# Editing a minibinder against a bacterial STAS domain

The target was a STAS domain-containing protein from an Omnitrophica bacterium: MSSENSKFDQESRVEDGIVIWEVNGALRQDNLGDLKKKLGKLLHEGHHYFIFDFEGLNALDSQGIGFFISALREIRSRNGRMVLIRVDAKFAALFELTLLNRVFEMFTDLETAKKSFGPVKDKEPV

The starting design was a 65-residue minibinder: MEEEEEEEEEEEQRRLFLAILKALADDPALPGEARETMRRFERRFRSSPKSVEEPMEEFIRAFLQ

Here is the predicted structure of the unmutated complex.
């Protein structure tokens, strides 16, 4: 029986000027194109504050980690911020192995992560 | 043989980070200059001495700072 029936999907919404981005299932190379396009669109629309919610994520490989590194760099280049929440221990261990735990800001829950942003002025585009 | 476990973990760390660097170097969404920077880090990381933490910290500083 294949346990790889978890199809990747993602969904985002905006709360208090922050993009809340849920990623679910197995993140593989063939899913990255859509993620990259959506990130580019959101950044173009003036969104600079992101929370990625990992609760539903079942698989993450080097390609997916590369996406989050590239996303972090691009978001920071626009003076934005990227935070991860509900990161399962197996993924946290991968980040620790690569010292990415020193760079990725991680919180256990959405409300704590939202508070870490303080006042956000996303609703006033420049 | 605790040394074997430490060597295996360090080798897994090196392998994983090299795979990440290669993925970034091959990403057409990154500018060519950034991809070339990834290839330079990949070569340097592969030739690094025993500890992999210093080259990884340099990558973090150079690319993510």
């Amino acid at each position: 029986m294949s346990s790889e029936n978890s199809k990747f999907d993602q969904e985002s919404r905006v709360e208090d000027g922050i993009v809340i981005w849920e990623v679910n299932g197995a993140l593989r190379q063939d899913n990255l194109g859509d993620l990259k396009k959506k990130l580019g669109k959101l950044l173009h629309e003036g969104h600079h504050y992101f929370i990625f919610d990992f609760e539903g994520l079942n698989a993450l490989d080097s390609q997916g980690i590369g996406f989050f590194i590239s996303a972090l760099r691009e978001i920071r280049s626009r003076n934005g911020r990227m935070v991860l929440i509900r990161v399962d221990a197996k993924f946290a261990a991968l980040f620790e192995l690569t010292l990415l735990n020193r760079v990725f800001e991680m919180f256990t829950d959405l409300e704590t992560a939202k508070k870490s942003f303080g006042p956000v002025k996303d609703k006033e585009p420049v | 043989m605790e040394e074997e476990e430490e060597e295996e973990e360090e080798e897994e760390q090196r392998r994983l980070f090299l795979a990440i660097l290669k993925a970034l170097a091959d990403d057409p969404a990154l500018p060519g200059e950034a991809r070339e920077t990834m290839r330079r880090f990949e070569r340097r990381f592969r030739s690094s001495p025993k500890s992999v933490e210093e080259p990884m910290e340099e990558f973090i500083r150079a690319f993510l700072q």

The site was largely helical. It included the target's hydrophobic I65, I69, L97, L100 and V103, the loop residue L99, the small or polar S62, Q63, G66 and T98, and the basic K36, R73, R76 and R102. The binder met it with helix 1, the following loop and helix 3.

All structures and binding effects here were computed, and none was measured. Each step was compared with the template, meaning the best design up to that point.

## Helix 1 and the following loop

Step 1 combined Q13R and A19G in helix 1, and the pair improved predicted affinity. The binder's R13, like the glutamine before it, lay against target L97 and hydrogen-bonded to its backbone. Both side chains offer a flexible stem tipped with a hydrogen-bond donor. Position 19 had grazed target S62 and now also grazed Q63. Such similar contacts did not explain the gain. Both edits entered the template.

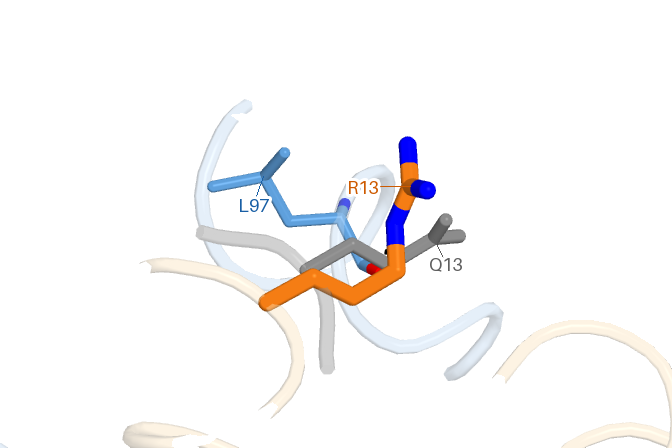
Q13R beside target L97, with the old side chain in gray, the new one in orange and the target in blue. The close-ups each come from a single predicted structure, whose polar contacts are dashed; the text goes by what most predictions agree on, which may be fewer bonds.

Step 2 made E9D, I20T and A23P, which our model suggested would severely hinder recognition. No reliable pose emerged. In the template, binder E9 had rested on target L97, I20 on S62 and I65, and A23 on Q63. The edits shortened the first, made the second more polar and put a helix-disrupting proline at the third, so any could have contributed. The template was kept.

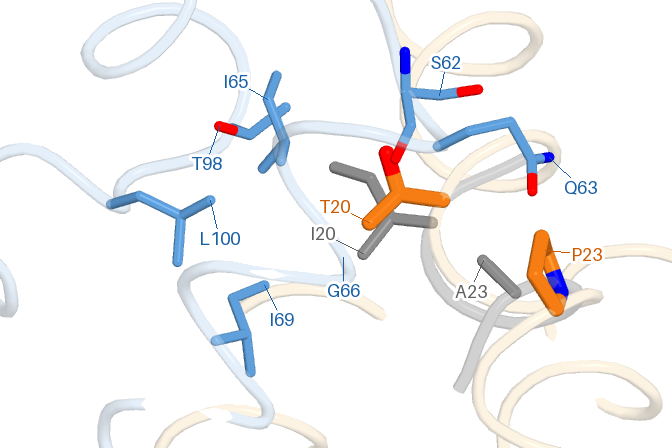
I20T and A23P, with the variant laid onto the earlier pose, near target S62, Q63, I65 and G66.

With A23M introduced alone in step 3, predicted affinity fell sharply. The binder's alanine had sat against target Q63, whereas the methionine variant could not be placed with confidence. A long side chain probably did not fit where the two helices approached closely. A23 stayed.

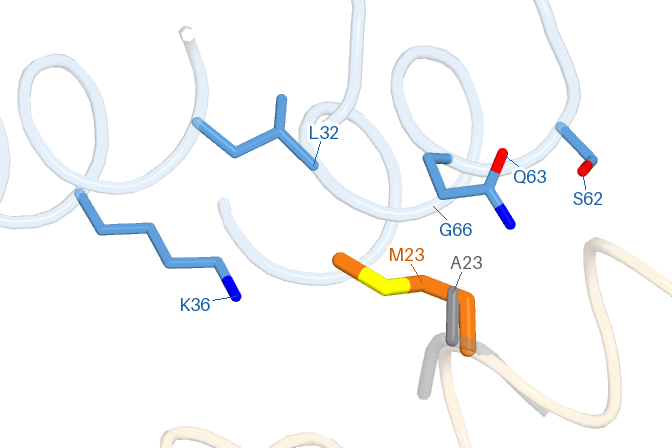
A23M near target L32, K36, S62, Q63 and G66.

In step 4 of our computational screen, R13M with D27Q was predicted to weaken binding greatly. Again the pose was uncertain. Methionine lacked the side-chain donor that binder R13 offered to the backbone of target L97. Glutamine lengthened and neutralized the binder's loop residue D27, which in this template hydrogen-bonded to target S70. Either change might have mattered, and neither was kept.

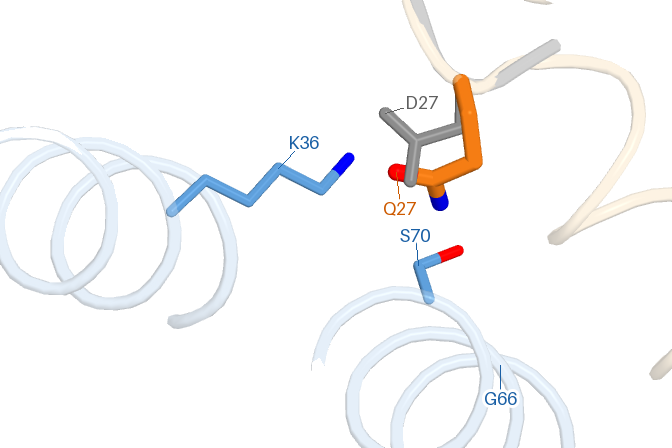
D27Q near target K36, G66 and S70.

## Helix 3 and the surface around target L99

Step 5 paired P31S with M56I, and predicted affinity improved. Binder position 31, in a loop, made no lasting target contact in either form. In helix 3, I56 covered target T98 and L99 as methionine had. Binder F17 gained contact with L100 and E53 with L99, while E57 lost its contact with L99. The more rigid, branched isoleucine may have settled this hydrophobic patch, although its effect was not separated from that of P31S. Both were carried forward.

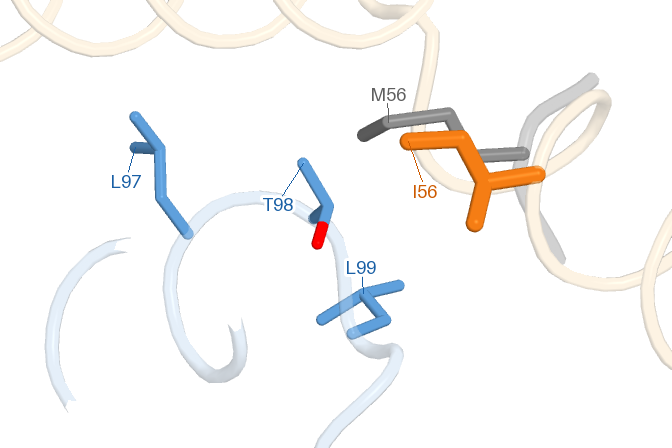
M56I beside target L97, T98 and L99.

Our model suggested that E53K, in step 6, enhanced recognition. Binder E53 had touched target L99 and formed a salt bridge with R102. Lysine kept the L99 contact, as its hydrocarbon stem allows, but gave up the bridge, and binder I60 also lost touch with L99. The contacts did not account for the gain, but they showed that this salt bridge was dispensable. K53 joined the template.

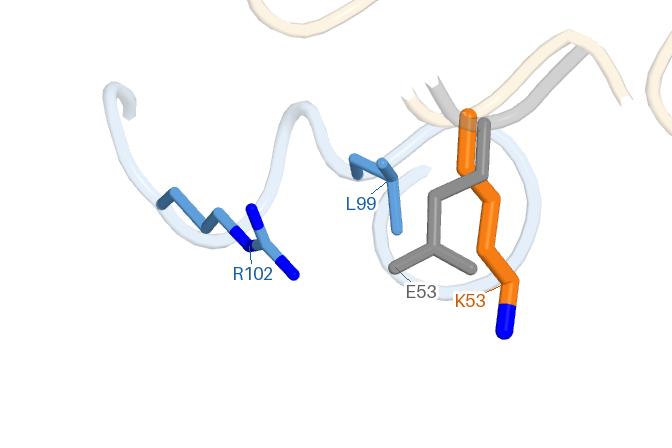
E53K beside target L99 and R102.

With I56V and I60L introduced in step 7, computed affinity fell. The smaller V56 held target L99 but lost T98, while L60 reached L99 and L100 in addition to V103. Elsewhere, binder F17 lost L100, and L64 traded I69 for L72 and lost its backbone hydrogen bond to R76. The extra reach at position 60 apparently did not repay these losses. Both isoleucines remained.

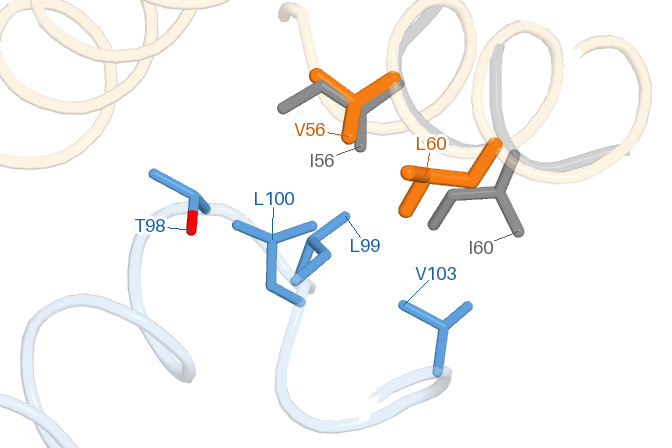
I60L and I56V near target T98, L99, L100 and V103.

In step 8, E57D was predicted to leave binding about the same. The shorter acid still formed the salt bridge with target R102, suggesting some latitude in length. Binder L64 gained L72, while L16 lost L94 and I56 lost T98. The template retained E57.

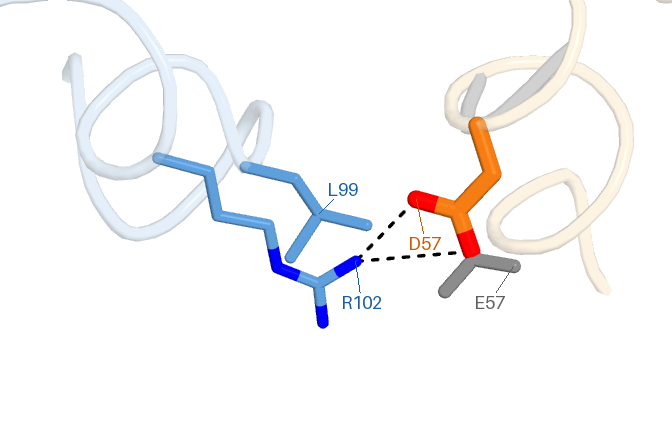
E57D beside target L99 and R102.

Step 9 tried I56F, which greatly weakened predicted affinity. The ring touched target L100 instead of T98 and L99, and binder F17 lost its own contact with L100. Phenylalanine was probably too bulky for this spot and displaced useful packing. I56 stayed.

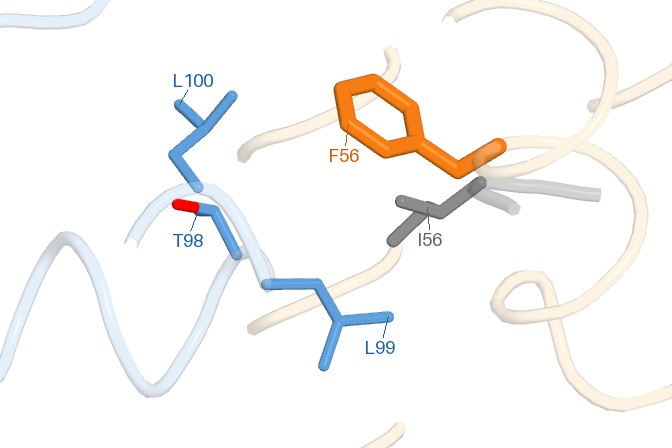
I56F near target T98, L99 and L100.

## Around target S62, Q63 and K36, and the periphery

Step 10 brought together G19A, A23S and A62E, which our model suggested enhanced recognition. The binder's restored A19 still grazed target S62, S23 lay against Q63 as alanine had, and E62 only brushed R73. Alanine favors a helix more than glycine does, serine is small enough for a tight spot, and glutamate complements a nearby arginine. These were possible reasons only, since the contacts hardly changed. All three edits entered the template.

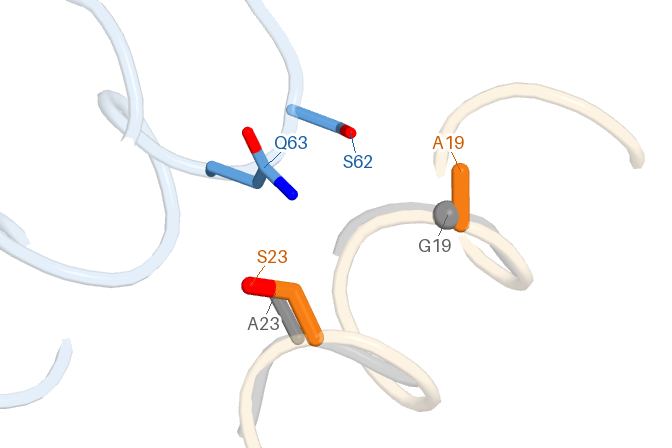
A23S and G19A beside target S62 and Q63.

With A19G and L24V introduced in step 11, modelled affinity fell. Binder G19 grazed target S62 and Q63, and V24 touched I69 as well as G66. S23 gained a hydrogen bond to the Q63 backbone, and L64 reached V103. The added contacts did not explain the decline. Both new residues favor helices less than those they replaced, which may have cost stability, though glycine had been part of the gain in step 1. Neither edit was kept.

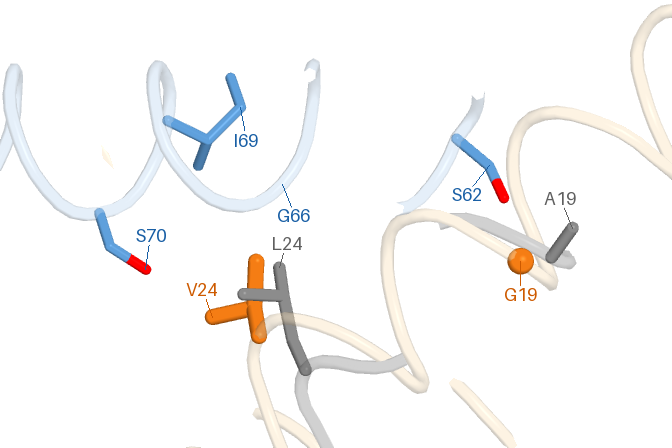
L24V and A19G near target S62, G66, I69 and S70.

In step 12, D26A with A29I was predicted to weaken binding. Binder position 26, in helix 1, had no persistent target contact before or after. In the loop, A29 had only skimmed target K36, whereas I29 pressed against it. A larger hydrophobic group may have been a poor neighbor for this charged lysine. The template was unchanged.

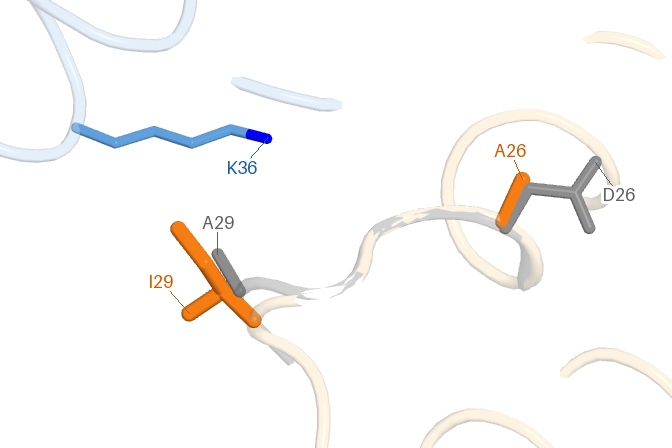
A29I and D26A, with target K36.

Step 13 paired D26A with S47A in helix 2, leaving predicted affinity essentially as it was. Neither binder position engaged the target steadily in either form. This pointed to A29I as the likelier cause of the previous decline. Neither alanine was adopted.

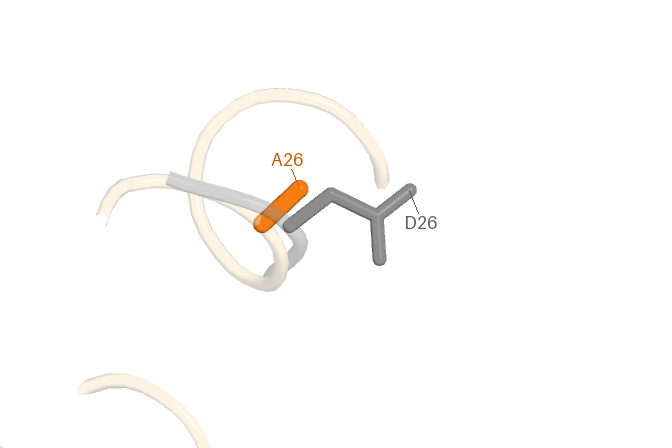
D26A, with no target residue close enough to be drawn.

Our model suggested that M1L, in step 14, had no appreciable effect on recognition. Neither side chain at the binder's N-terminus held a contact with the target, so M1 remained.

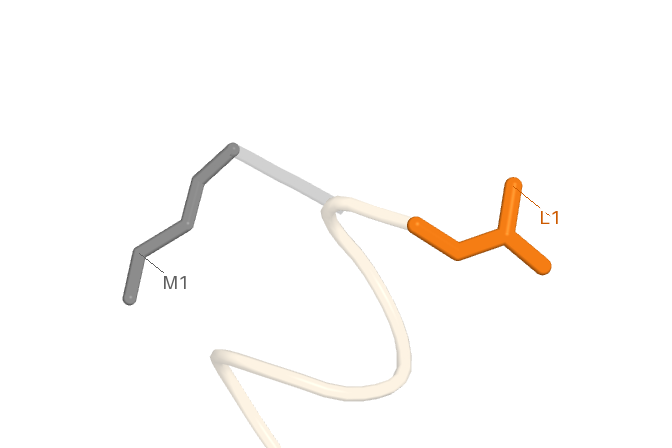
M1L, with the old binder laid onto the new pose and no target residue close enough to be drawn.

## The surfaces around target L97, L100 and I69

With F17V and E62V introduced in step 15, predicted affinity dropped steeply. Binder F17 had spanned target T98 and L100, but valine reached only T98. V62 brushed R73 as glutamate had, now without a complementary charge, and binder F59 lost I69. Losing the large ring was a plausible cause, though the edits were not tested apart. Both were discarded.

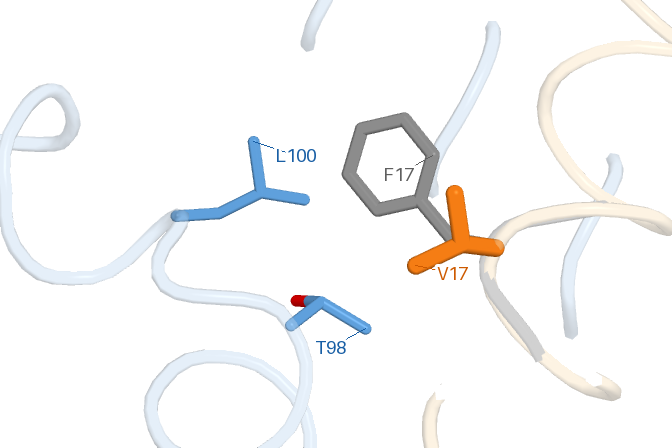
F17V beside target T98 and L100.

In step 16, R13Q with L24V was predicted to weaken binding greatly. Binder Q13 preserved both the packing and the backbone hydrogen bond at target L97. V24 again added I69 to its G66 contact, and L64 gained V103. However, binder D27 now touched K36 without forming a salt bridge, E9 lost L97, and F59 lost I69. These scattered losses suggested a subtle shift across the interface. The template kept R13 and L24.

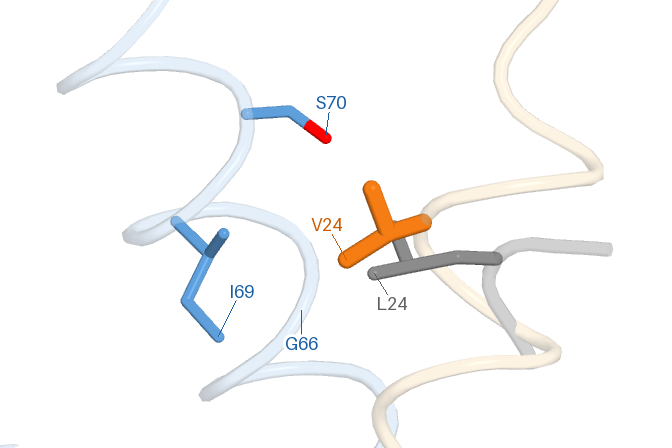
L24V near target G66, I69 and S70.

Step 17 made F63D alone, which severely weakened predicted affinity. Binder F63, near the end of helix 3, had lain against target I69 and R73, with its backbone hydrogen-bonded to R73. The aspartate variant had no dependable pose. An acid might seem a good partner for arginine, but the ring's cover over hydrophobic I69 probably mattered more. F63 stayed.

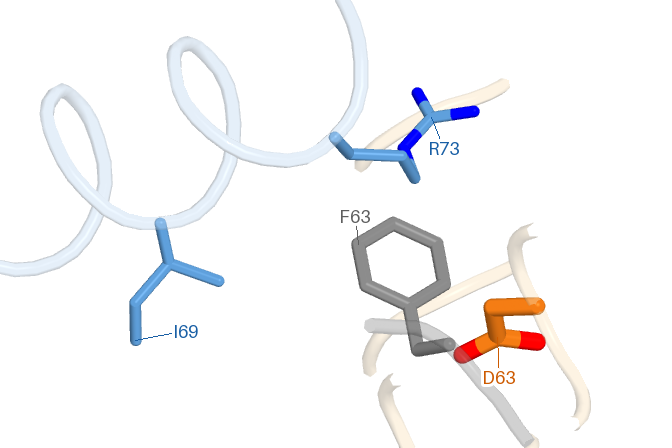
F63D beside target I69 and R73.

Our model suggested that R13K with L30D, in step 18, strongly hindered recognition. Binder K13 still rested on target L97 but lost the backbone hydrogen bond, so a positive charge alone did not reproduce arginine's contacts. In the loop, D30 lost leucine's faint contact with S70. Binder L16 lost S62, and K53 left L99 and sat near the like-charged R102, while L64 gained V103. Either edit could have driven the rearrangement, and neither was kept.

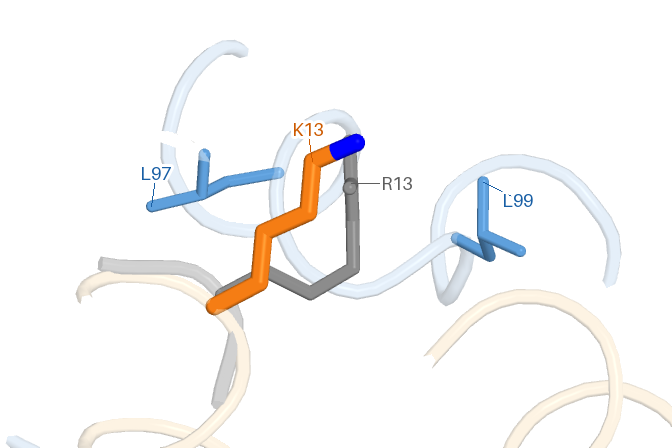
R13K with target L97 and L99.

With I20V and F63R introduced in step 19, computed affinity fell sharply. Binder V20 maintained contact with target S62 and I65. R63 kept the backbone hydrogen bond to R73 but lost the ring's packing on I69 and R73, and put two positive charges close together. F59 also lost I69, although L64 gained V103. Given step 17, F63R was the likelier cause. The template stood.

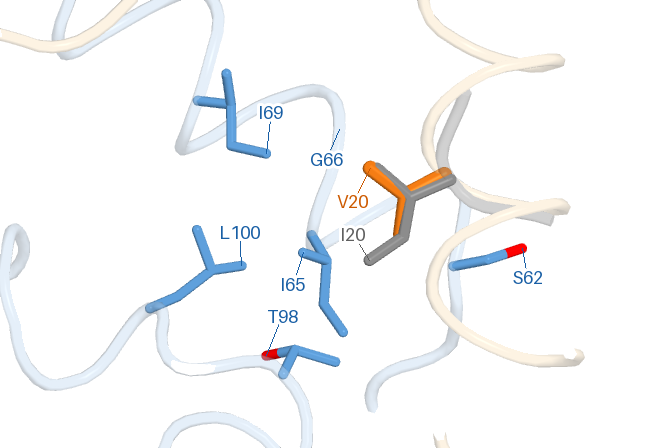
I20V near target S62, I65, G66, I69, T98 and L100.

## The interface as a whole

The best design overall came from step 10: MEEEEEEEEEEERRRLFLAILKSLADDPALSGEARETMRRFERRFRSSPKSVKEPIEEFIREFLQ

It carried Q13R, A23S, P31S, E53K, M56I and A62E, with position 19 back at alanine. It was predicted to bind far better than the starting design, and its interface was modelled with confidence.

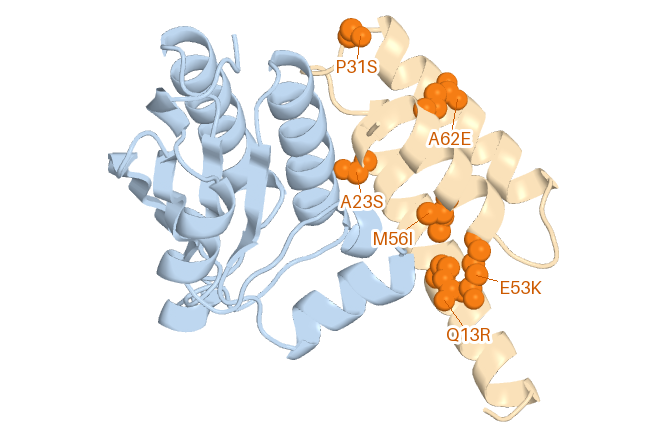
The final complex, with the target in pale blue, the binder in pale orange and side chains that differ from the start as orange spheres.

Against this target, the predictions favored well-fitted hydrophobic packing from two helices. In helix 1, binder L16 and I20 covered the surface around target S62 and I65, F17 spanned T98 and L100, and L24 lay over G66. In helix 3, a medium-sized I56 fitted T98 and L99, I60 met V103, and F59, F63 and L64 gathered around I69.

Around that core, the favored design had arginine at binder position 13 to hydrogen-bond to the target's L97 backbone, and a small residue at 23 against Q63. Acids at 27 and 57 paired with target K36 and R102, with either acid tolerated at 57. At position 53, lysine was preferred to glutamate despite the lost salt bridge.

The clearest things to avoid, according to the predictions, were a long side chain at binder position 23, an aromatic ring at 56 and a charge in place of F63. Shrinking F17, valine at 24, bulk at 29 and replacing R13 also looked unfavorable, though each was seen only alongside another edit.